The target was a bacterial type II toxin-antitoxin system toxin of the RelE/ParE family.

Target sequence: MKRVTFHEDADAELIEAARYYEARTPSLGLALLLDIEDAVEQIQANPKAFPLVGTEVRHKLLRRFPYSVMYAIEPDRIRVVAVAHQRRRPSYWLHRLT

Starting nanobody, numbered sequentially along the chain: EVQLLESGGGEVQPGGSLRLSCAASGFTIGKYMLSWYRQAPGKQREWVSTILRNGYTFYAESVKGRFTISRDNAKNTLYLQMSSLRAEDTAVYYCAALRRSDDGEVTFPLNPNVYWGQGTLVTVKP

Predicted complex (target, then binder):
């Protein structure tokens, strides 16, 4: 299985989301992190199972949170380019592909 | 019996380093998402760092670049290497082990124990 890495802005988005939910309810930020872990495992197990957004980015919806894991399959890794809230403008992460 | 035991805390000068350990017994840490938290006097417990089962790591912005989370599955131990310590890092540090229930619910605690340690005190001298 290919290793998974996060773009620095995707990492920051995840951290901020986790902080946001934890501030609202104890352990809710941890629940988000657990959903991310599950999504990453499913992506690693079958990277092409989830729908394309455009030509090279795919997305996996989180089960319980209004976020998608946006990722690209590269020769040596799977790169998470965004942890995108569903209310963000579509494709705001495109510049991260470079 | 399931237990987490933190150690390695102490007093340190600003700019100094400490390595915290969290020894687990009664379960295999490699099967869990593992985290460090800290609680300063008069403040709520705050998240510090997490390591996923696949080894990917996350850090709170306040510690990024200074702290490194790691685990040794053979020793069943979680670590936090702290460097460039500052007065604001003074806190009791706790480790935690978490997993999702089989029905997909995250109930905190998953049974009455999200497995928390008892904590180890880190004091950064003024």
């Amino acid at each position: 299985m290919k290793r998974v890495t996060f773009h620095e802005d995707a990492d920051a988005e995840l951290i901020e989301a986790a902080r946001y939910y934890e501030a609202r309810t104890p352990s809710l930020g941890l629940a988000l992190l657990l959903d991310i872990e599950d999504a990453v495992e499913q992506i690693q197990a079958n990277p092409k199972a989830f729908p394309l957004v455009g030509t090279e980015v795919r997305h996996k919806l989180l089960r319980r949170f209004p976020y998608s894991v946006m990722y690209a399959i590269e020769p040596d890794r799977i790169r998470v380019v965004a942890v995108a809230h569903q209310r963000r403008r579509p494709s705001y992460w495109l510049h991260r592909l470079t | 019996e399931v237990q987490l035991l933190e150690s390695g805390g102490g007093e340190v000068q600003p700019g100094g380093s400490l390595r915290l350990s969290c020894a687990a017994s009664g379960f295999t840490i490699g099967k869990y998402m593992l985290s460090w938290y800290r609680q300063a006097p008069g403040k709520q417990r705050e998240w510090v760092s997490t390591i996923l089962r696949n080894g990917y790591t996350f850090y709170a912005e306040s510690v990024k670049g200074r702290f490194t989370i790691s685990r040794d599955n053979a020793k069943n131990t979680l670590y936090l290497q702290m460097s460039s310590l500052r007065a604001e890092d003074t806190a009791v540090y706790y480790c935690a082990a978490l997993r999702r229930s089989d029905d997909g619910e995250v109930t905190f605690p998953l049974n009455p124990n999200v497995y928390w340690g008892q904590g180890t005190l880190v004091t950064v001298k003024p």

Every structure and outcome here reflects a computed view of the interface, not a laboratory measurement.

The first mutant changed the binder's Tyr56 to Met in CDR2 and Arg100 to Lys in CDR3, and it underperformed in silico against the starting design, the initial reference. Tyr56 had rested against target Thr5 and Phe6, while Arg100 had touched target Leu34 and formed a salt bridge with Asp35. The mutant could not be placed reliably, so its contacts offered no explanation.

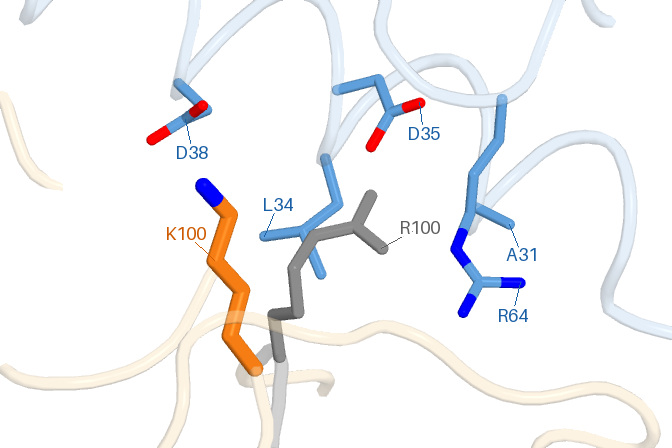
Arg100 to Lys near target Leu34, Asp35 and Arg64, with the old side chain gray, the new one orange and target residues blue. Here and below, any dashes link polar atoms that lie close in one sampled model; the text follows the consensus of the predictions, so the two can differ.

Pairing Phe58 to Leu in CDR2 with Arg100 to Lys gave a predicted loss. Phe58 had lain against target Phe6, Asp11 and Leu14, but the new binding geometry was again uncertain. Suspicion fell on the shared lysine edit, although neither mutant isolated it.

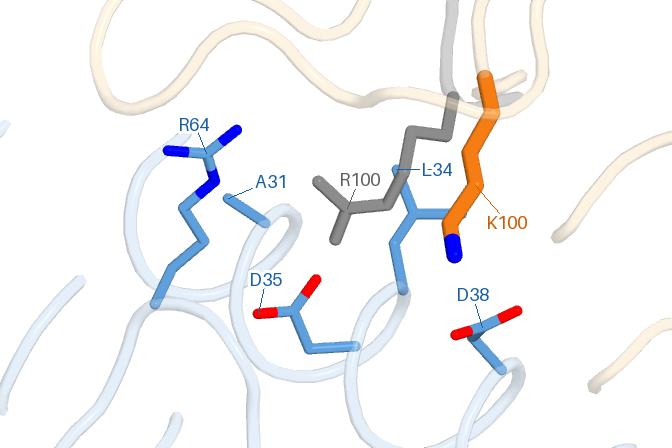
Arg100 to Lys beside target Ala31, Leu34, Asp35, Asp38 and Arg64.

Tyr56 to His together with Phe58 to Leu produced a large predicted gain and became the reference. His56 gave up target Thr5, kept Phe6 and added a hydrogen bond to Asp11. Leu58 exchanged target Phe6 for Ile15 while retaining Asp11 and Leu14. Elsewhere, binder Arg53 gained a salt bridge to target Asp38, while framework Tyr37 and Lys64 lost target Leu30 and Asp11, respectively. A polar ring beside the aspartate and an aliphatic side chain on the helix plausibly suited this patch, but the credit belonged to the pair.

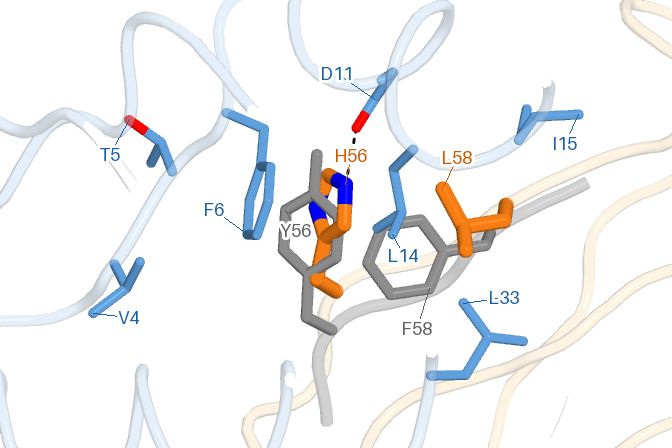
Tyr56 to His and Phe58 to Leu, with target Phe6, Asp11, Leu14 and Ile15.

Met33 to Ala, in CDR1, was predicted to be damaging. Methionine had stretched across target Leu33, Leu34 and Glu37, whereas alanine only grazed Glu37. Shortening the side chain probably left the hydrophobic face of this helix less covered.

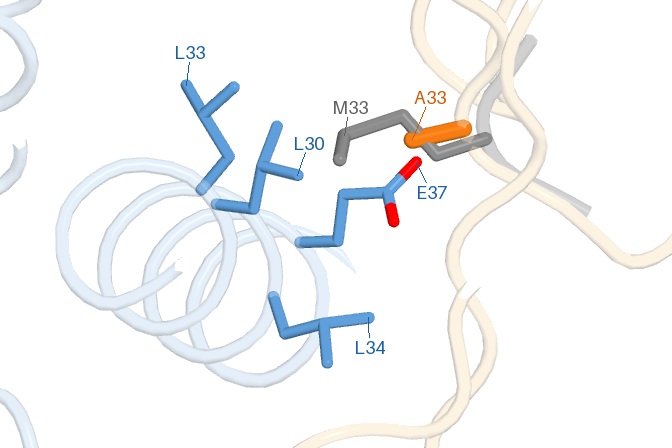
Met33 to Ala opposite target Leu30, Leu33, Leu34 and Glu37.

With Arg53 changed to Asn in CDR2, the nanobody was predicted to bind more weakly. Packing and a backbone hydrogen bond with target Glu37 survived, but salt bridges to Glu37, Asp38 and Glu41 gave way to a hydrogen bond to Glu41. Binder Met33 and Leu52 also lost contact with target Glu37. This acidic patch appeared to prefer a positive partner.

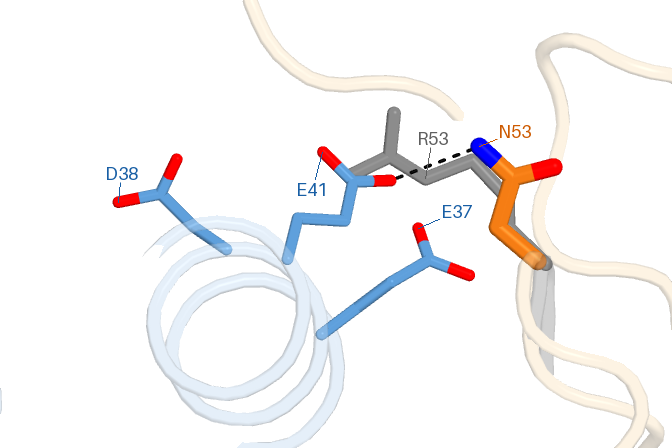
Arg53 to Asn facing target Glu37, Asp38 and Glu41.

The combination of Met33 to Gln and His56 to Tyr was strongly disfavored by the calculation. Gln33 still met target Leu33 and Leu34, and it hydrogen-bonded to Glu37 and the Leu33 backbone. Tyr56 kept target Phe6 but lacked the hydrogen bond to Asp11. The binder shifted, and its Leu58 lost target Asp11 and Ile15. New hydrogen bonds thus did not guarantee a better interface, though neither edit could be blamed alone.

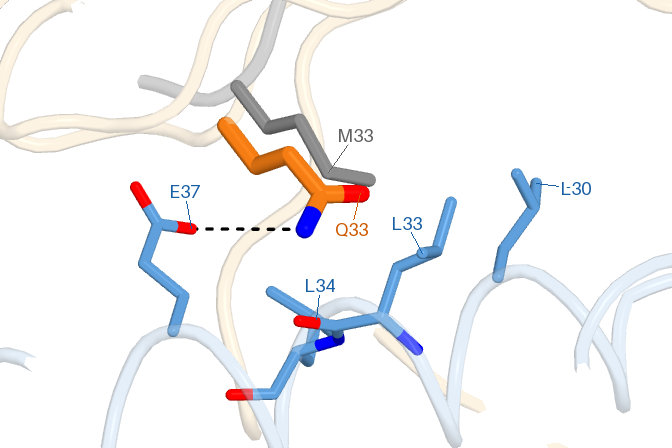
Met33 to Gln among target Leu30, Leu33, Leu34 and Glu37.

Leu98 to Ala, in CDR3, outperformed the reference in silico and was carried forward. Leucine had contacted target Leu30, while alanine only brushed Leu34. Binder Met33 and Leu52 lost target Glu37, and binder Arg53 lost its bridge to Asp38. Relief of crowding was conceivable, but the contacts did not explain the gain.

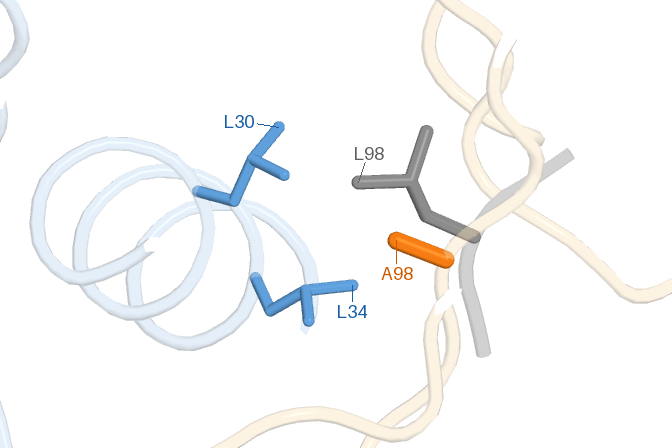
Leu98 to Ala near target Leu30 and Leu34.

A predicted loss followed the CDR3 edits Pro112 to Ser and Val114 to Ser. Proline had sat against target Ser27 and Leu34, and valine had lightly touched Leu30. Neither serine held a stable contact, although binder Val106 gained target Leu34. Lost nonpolar surface, or a looser loop without proline, may have been responsible.

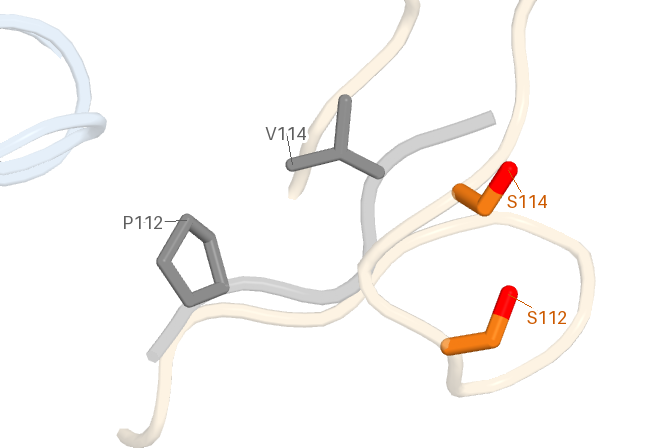
Pro112 to Ser and Val114 to Ser, with the old binder overlaid on the new pose and no target residue near enough to draw.

Ser35 to Lys, in CDR1, was predicted to be tolerated without benefit, so the reference stood. Serine had skimmed target Leu30, and lysine reached Leu30 and Leu33 just as lightly. Contacts regained elsewhere with target Glu37 and Asp38 may have balanced the separation of binder Arg100 from target Leu34.

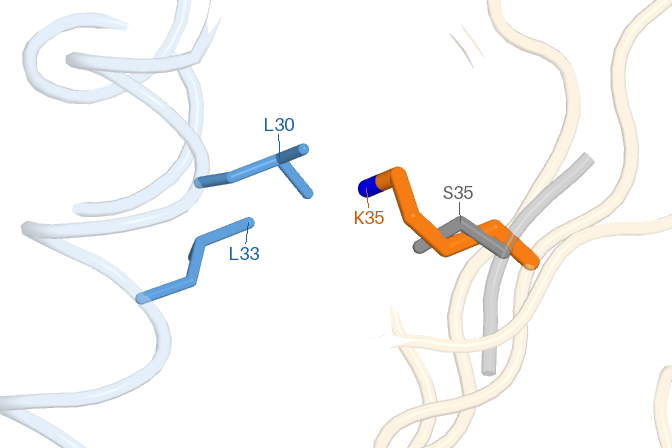
Ser35 to Lys beside target Leu30 and Leu33.

The mutant carrying Leu58 to Asn and Val114 to Ala was predicted to bind far more weakly. Asn58 hydrogen-bonded to target Asp11 but gave up leucine's packing against Leu14 and Ile15, and Ala114 lost a marginal contact with target Leu30. Placing a polar amide over a hydrophobic patch seemed the likelier cause, though the edits were not separated.

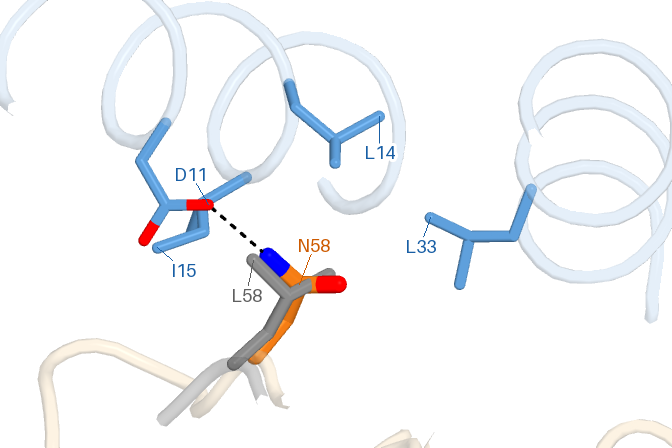
Leu58 to Asn with target Asp11, Leu14, Ile15 and Leu33.

Changing Asp102 to Val in CDR3 left the prediction essentially unchanged, and the edit was not kept. Neither residue engaged the target consistently, which probably explained why removing a charge mattered so little.

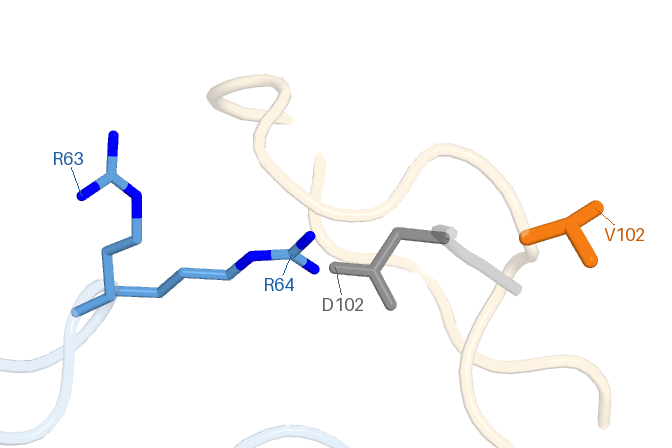
Asp102 to Val, shown with target Arg63 and Arg64.

Met33 to Ile underperformed in silico. In the current reference, methionine reached target Leu30, Leu33 and Leu34. Isoleucine missed Leu30, although binder Ala98 picked up that contact. As with alanine, being nonpolar was not enough, suggesting that methionine's length and flexibility mattered.

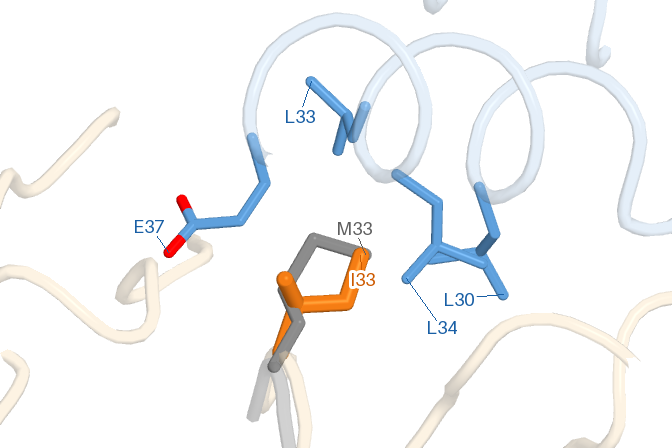
Met33 to Ile opposite target Leu30, Leu33, Leu34 and Glu37.

Leu58 to Val was disfavored by the calculation. Valine retained target Ile15 but lost Asp11 and Leu14, and new contacts from binder Thr50 and Leu52 did not compensate. This single edit suggested that the position needed leucine's reach as well as its hydrophobicity.

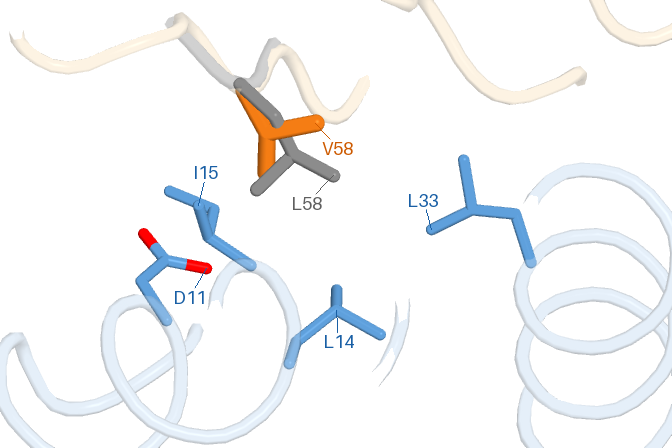
Leu58 to Val near target Asp11, Leu14, Ile15 and Leu33.

Combining Leu58 to Asp with Arg100 to Lys brought a large predicted loss. Asp58 kept target Ile15 but lost Leu14 and placed a negative charge beside Asp11. Lys100 held target Asp38 but lacked arginine's Leu34 contact and Asp35 salt bridge, although it no longer approached the target's positive Arg63 and Arg64. Repulsion at position 58 and lost contacts at position 100 could both have contributed.

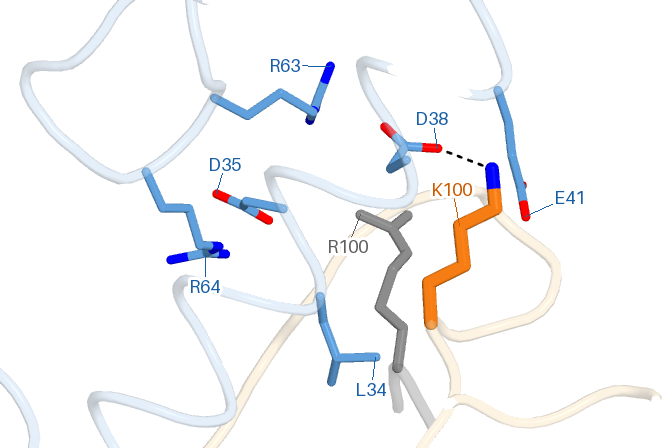
Arg100 to Lys among target Leu34, Asp35, Asp38, Arg63 and Arg64.

With Leu52 to Phe and Arg53 to Lys in CDR2, the mutant was predicted to bind more tightly and became the reference. Leucine had only grazed target Glu37, whereas phenylalanine settled against Leu14, Ile36 and Glu37. Lys53 lost the salt bridge to target Glu37 but preserved the packing and backbone hydrogen bond there, along with the bridge to Glu41. The ring plausibly filled a hydrophobic space while lysine maintained the charge, but neither edit was tested alone.

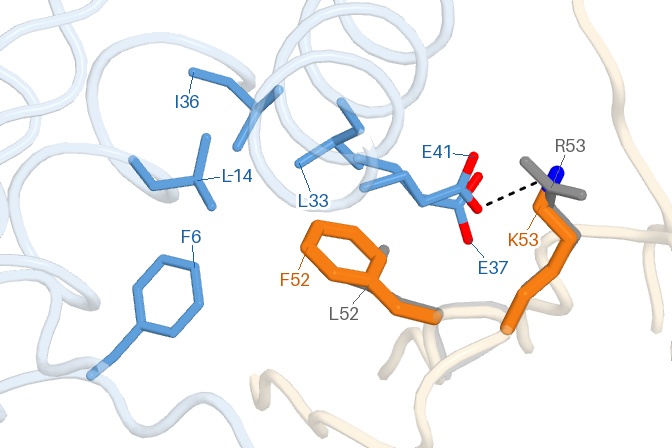
Leu52 to Phe and Arg53 to Lys, with target Leu14, Ile36, Glu37 and Glu41.

Phe52 to Met with Leu58 to Val was predicted to be damaging. Met52 kept target Glu37 but lost Leu14 and Ile36, while Val58 held Leu14 and Ile15 but lost Asp11. Because valine had already been disfavored alone, the cost of removing the ring remained uncertain.

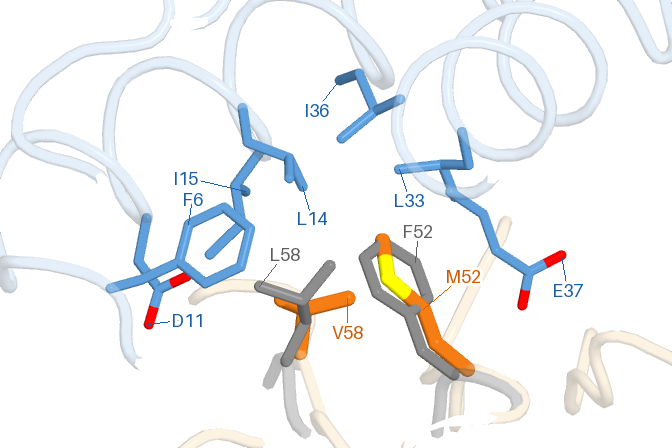
Phe52 to Met and Leu58 to Val beside target Asp11, Leu14, Ile15, Ile36 and Glu37.

The CDR3 edits Thr107 to Val and Pro112 to Ile were about neutral in silico and were not retained. Position 107 made no lasting contact in either form. Ile112 kept target Leu34 and traded Ser27 and Leu30 for Ala31, while binder Arg100 exchanged target Leu34 and Asp38 for Arg64 and the Ala31 backbone. These rearrangements apparently cancelled out.

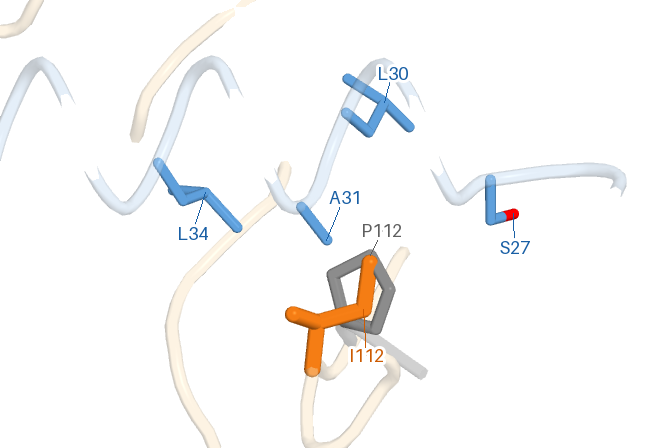
Pro112 to Ile near target Ser27, Leu30, Ala31 and Leu34.

The best design therefore carried Leu52 to Phe, Arg53 to Lys, Tyr56 to His, Phe58 to Leu and Leu98 to Ala. It showed a large predicted gain over the start, with a confidently modelled interface.

Final sequence: EVQLLESGGGEVQPGGSLRLSCAASGFTIGKYMLSWYRQAPGKQREWVSTIFKNGHTLYAESVKGRFTISRDNAKNTLYLQMSSLRAEDTAVYYCAAARRSDDGEVTFPLNPNVYWGQGTLVTVKP

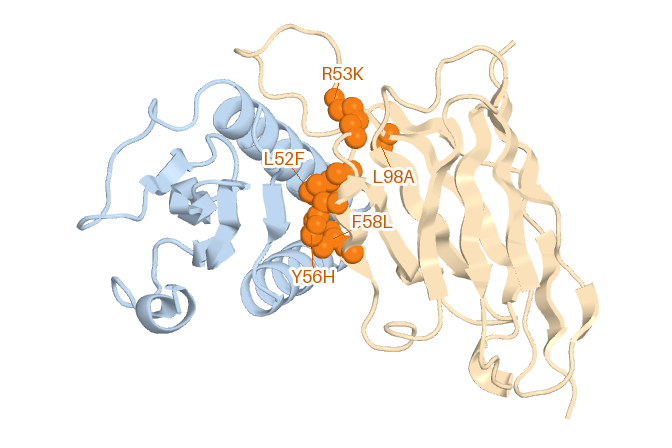
The final complex, with the target pale blue, the binder pale orange and side chains differing from the start as orange spheres.

Overall, the predictions favored a binder that covered the target's hydrophobic helical surfaces and met the neighboring acids with polar or positive groups. In CDR2, that meant an aromatic Phe52 against target Leu14 and Ile36, a positive residue at 53 near target Glu41, His56 hydrogen-bonded to target Asp11, and Leu58 across target Leu14 and Ile15, although these choices arose in pairs. Framework Trp47 also covered target Ile15. Along the helix bearing target Leu30 and Leu34, the calculations preferred the binder's long, flexible Met33, a small Ala98 and nonpolar residues at 112 and 114. Binder Arg100 bridged to target Asp35 and Asp38, and every mutant with lysine there lost ground, always alongside another edit. The predictions argued against shortening or branching residue 33, neutralizing 53, putting shorter, polar or acidic side chains at 58, and placing serines at both 112 and 114.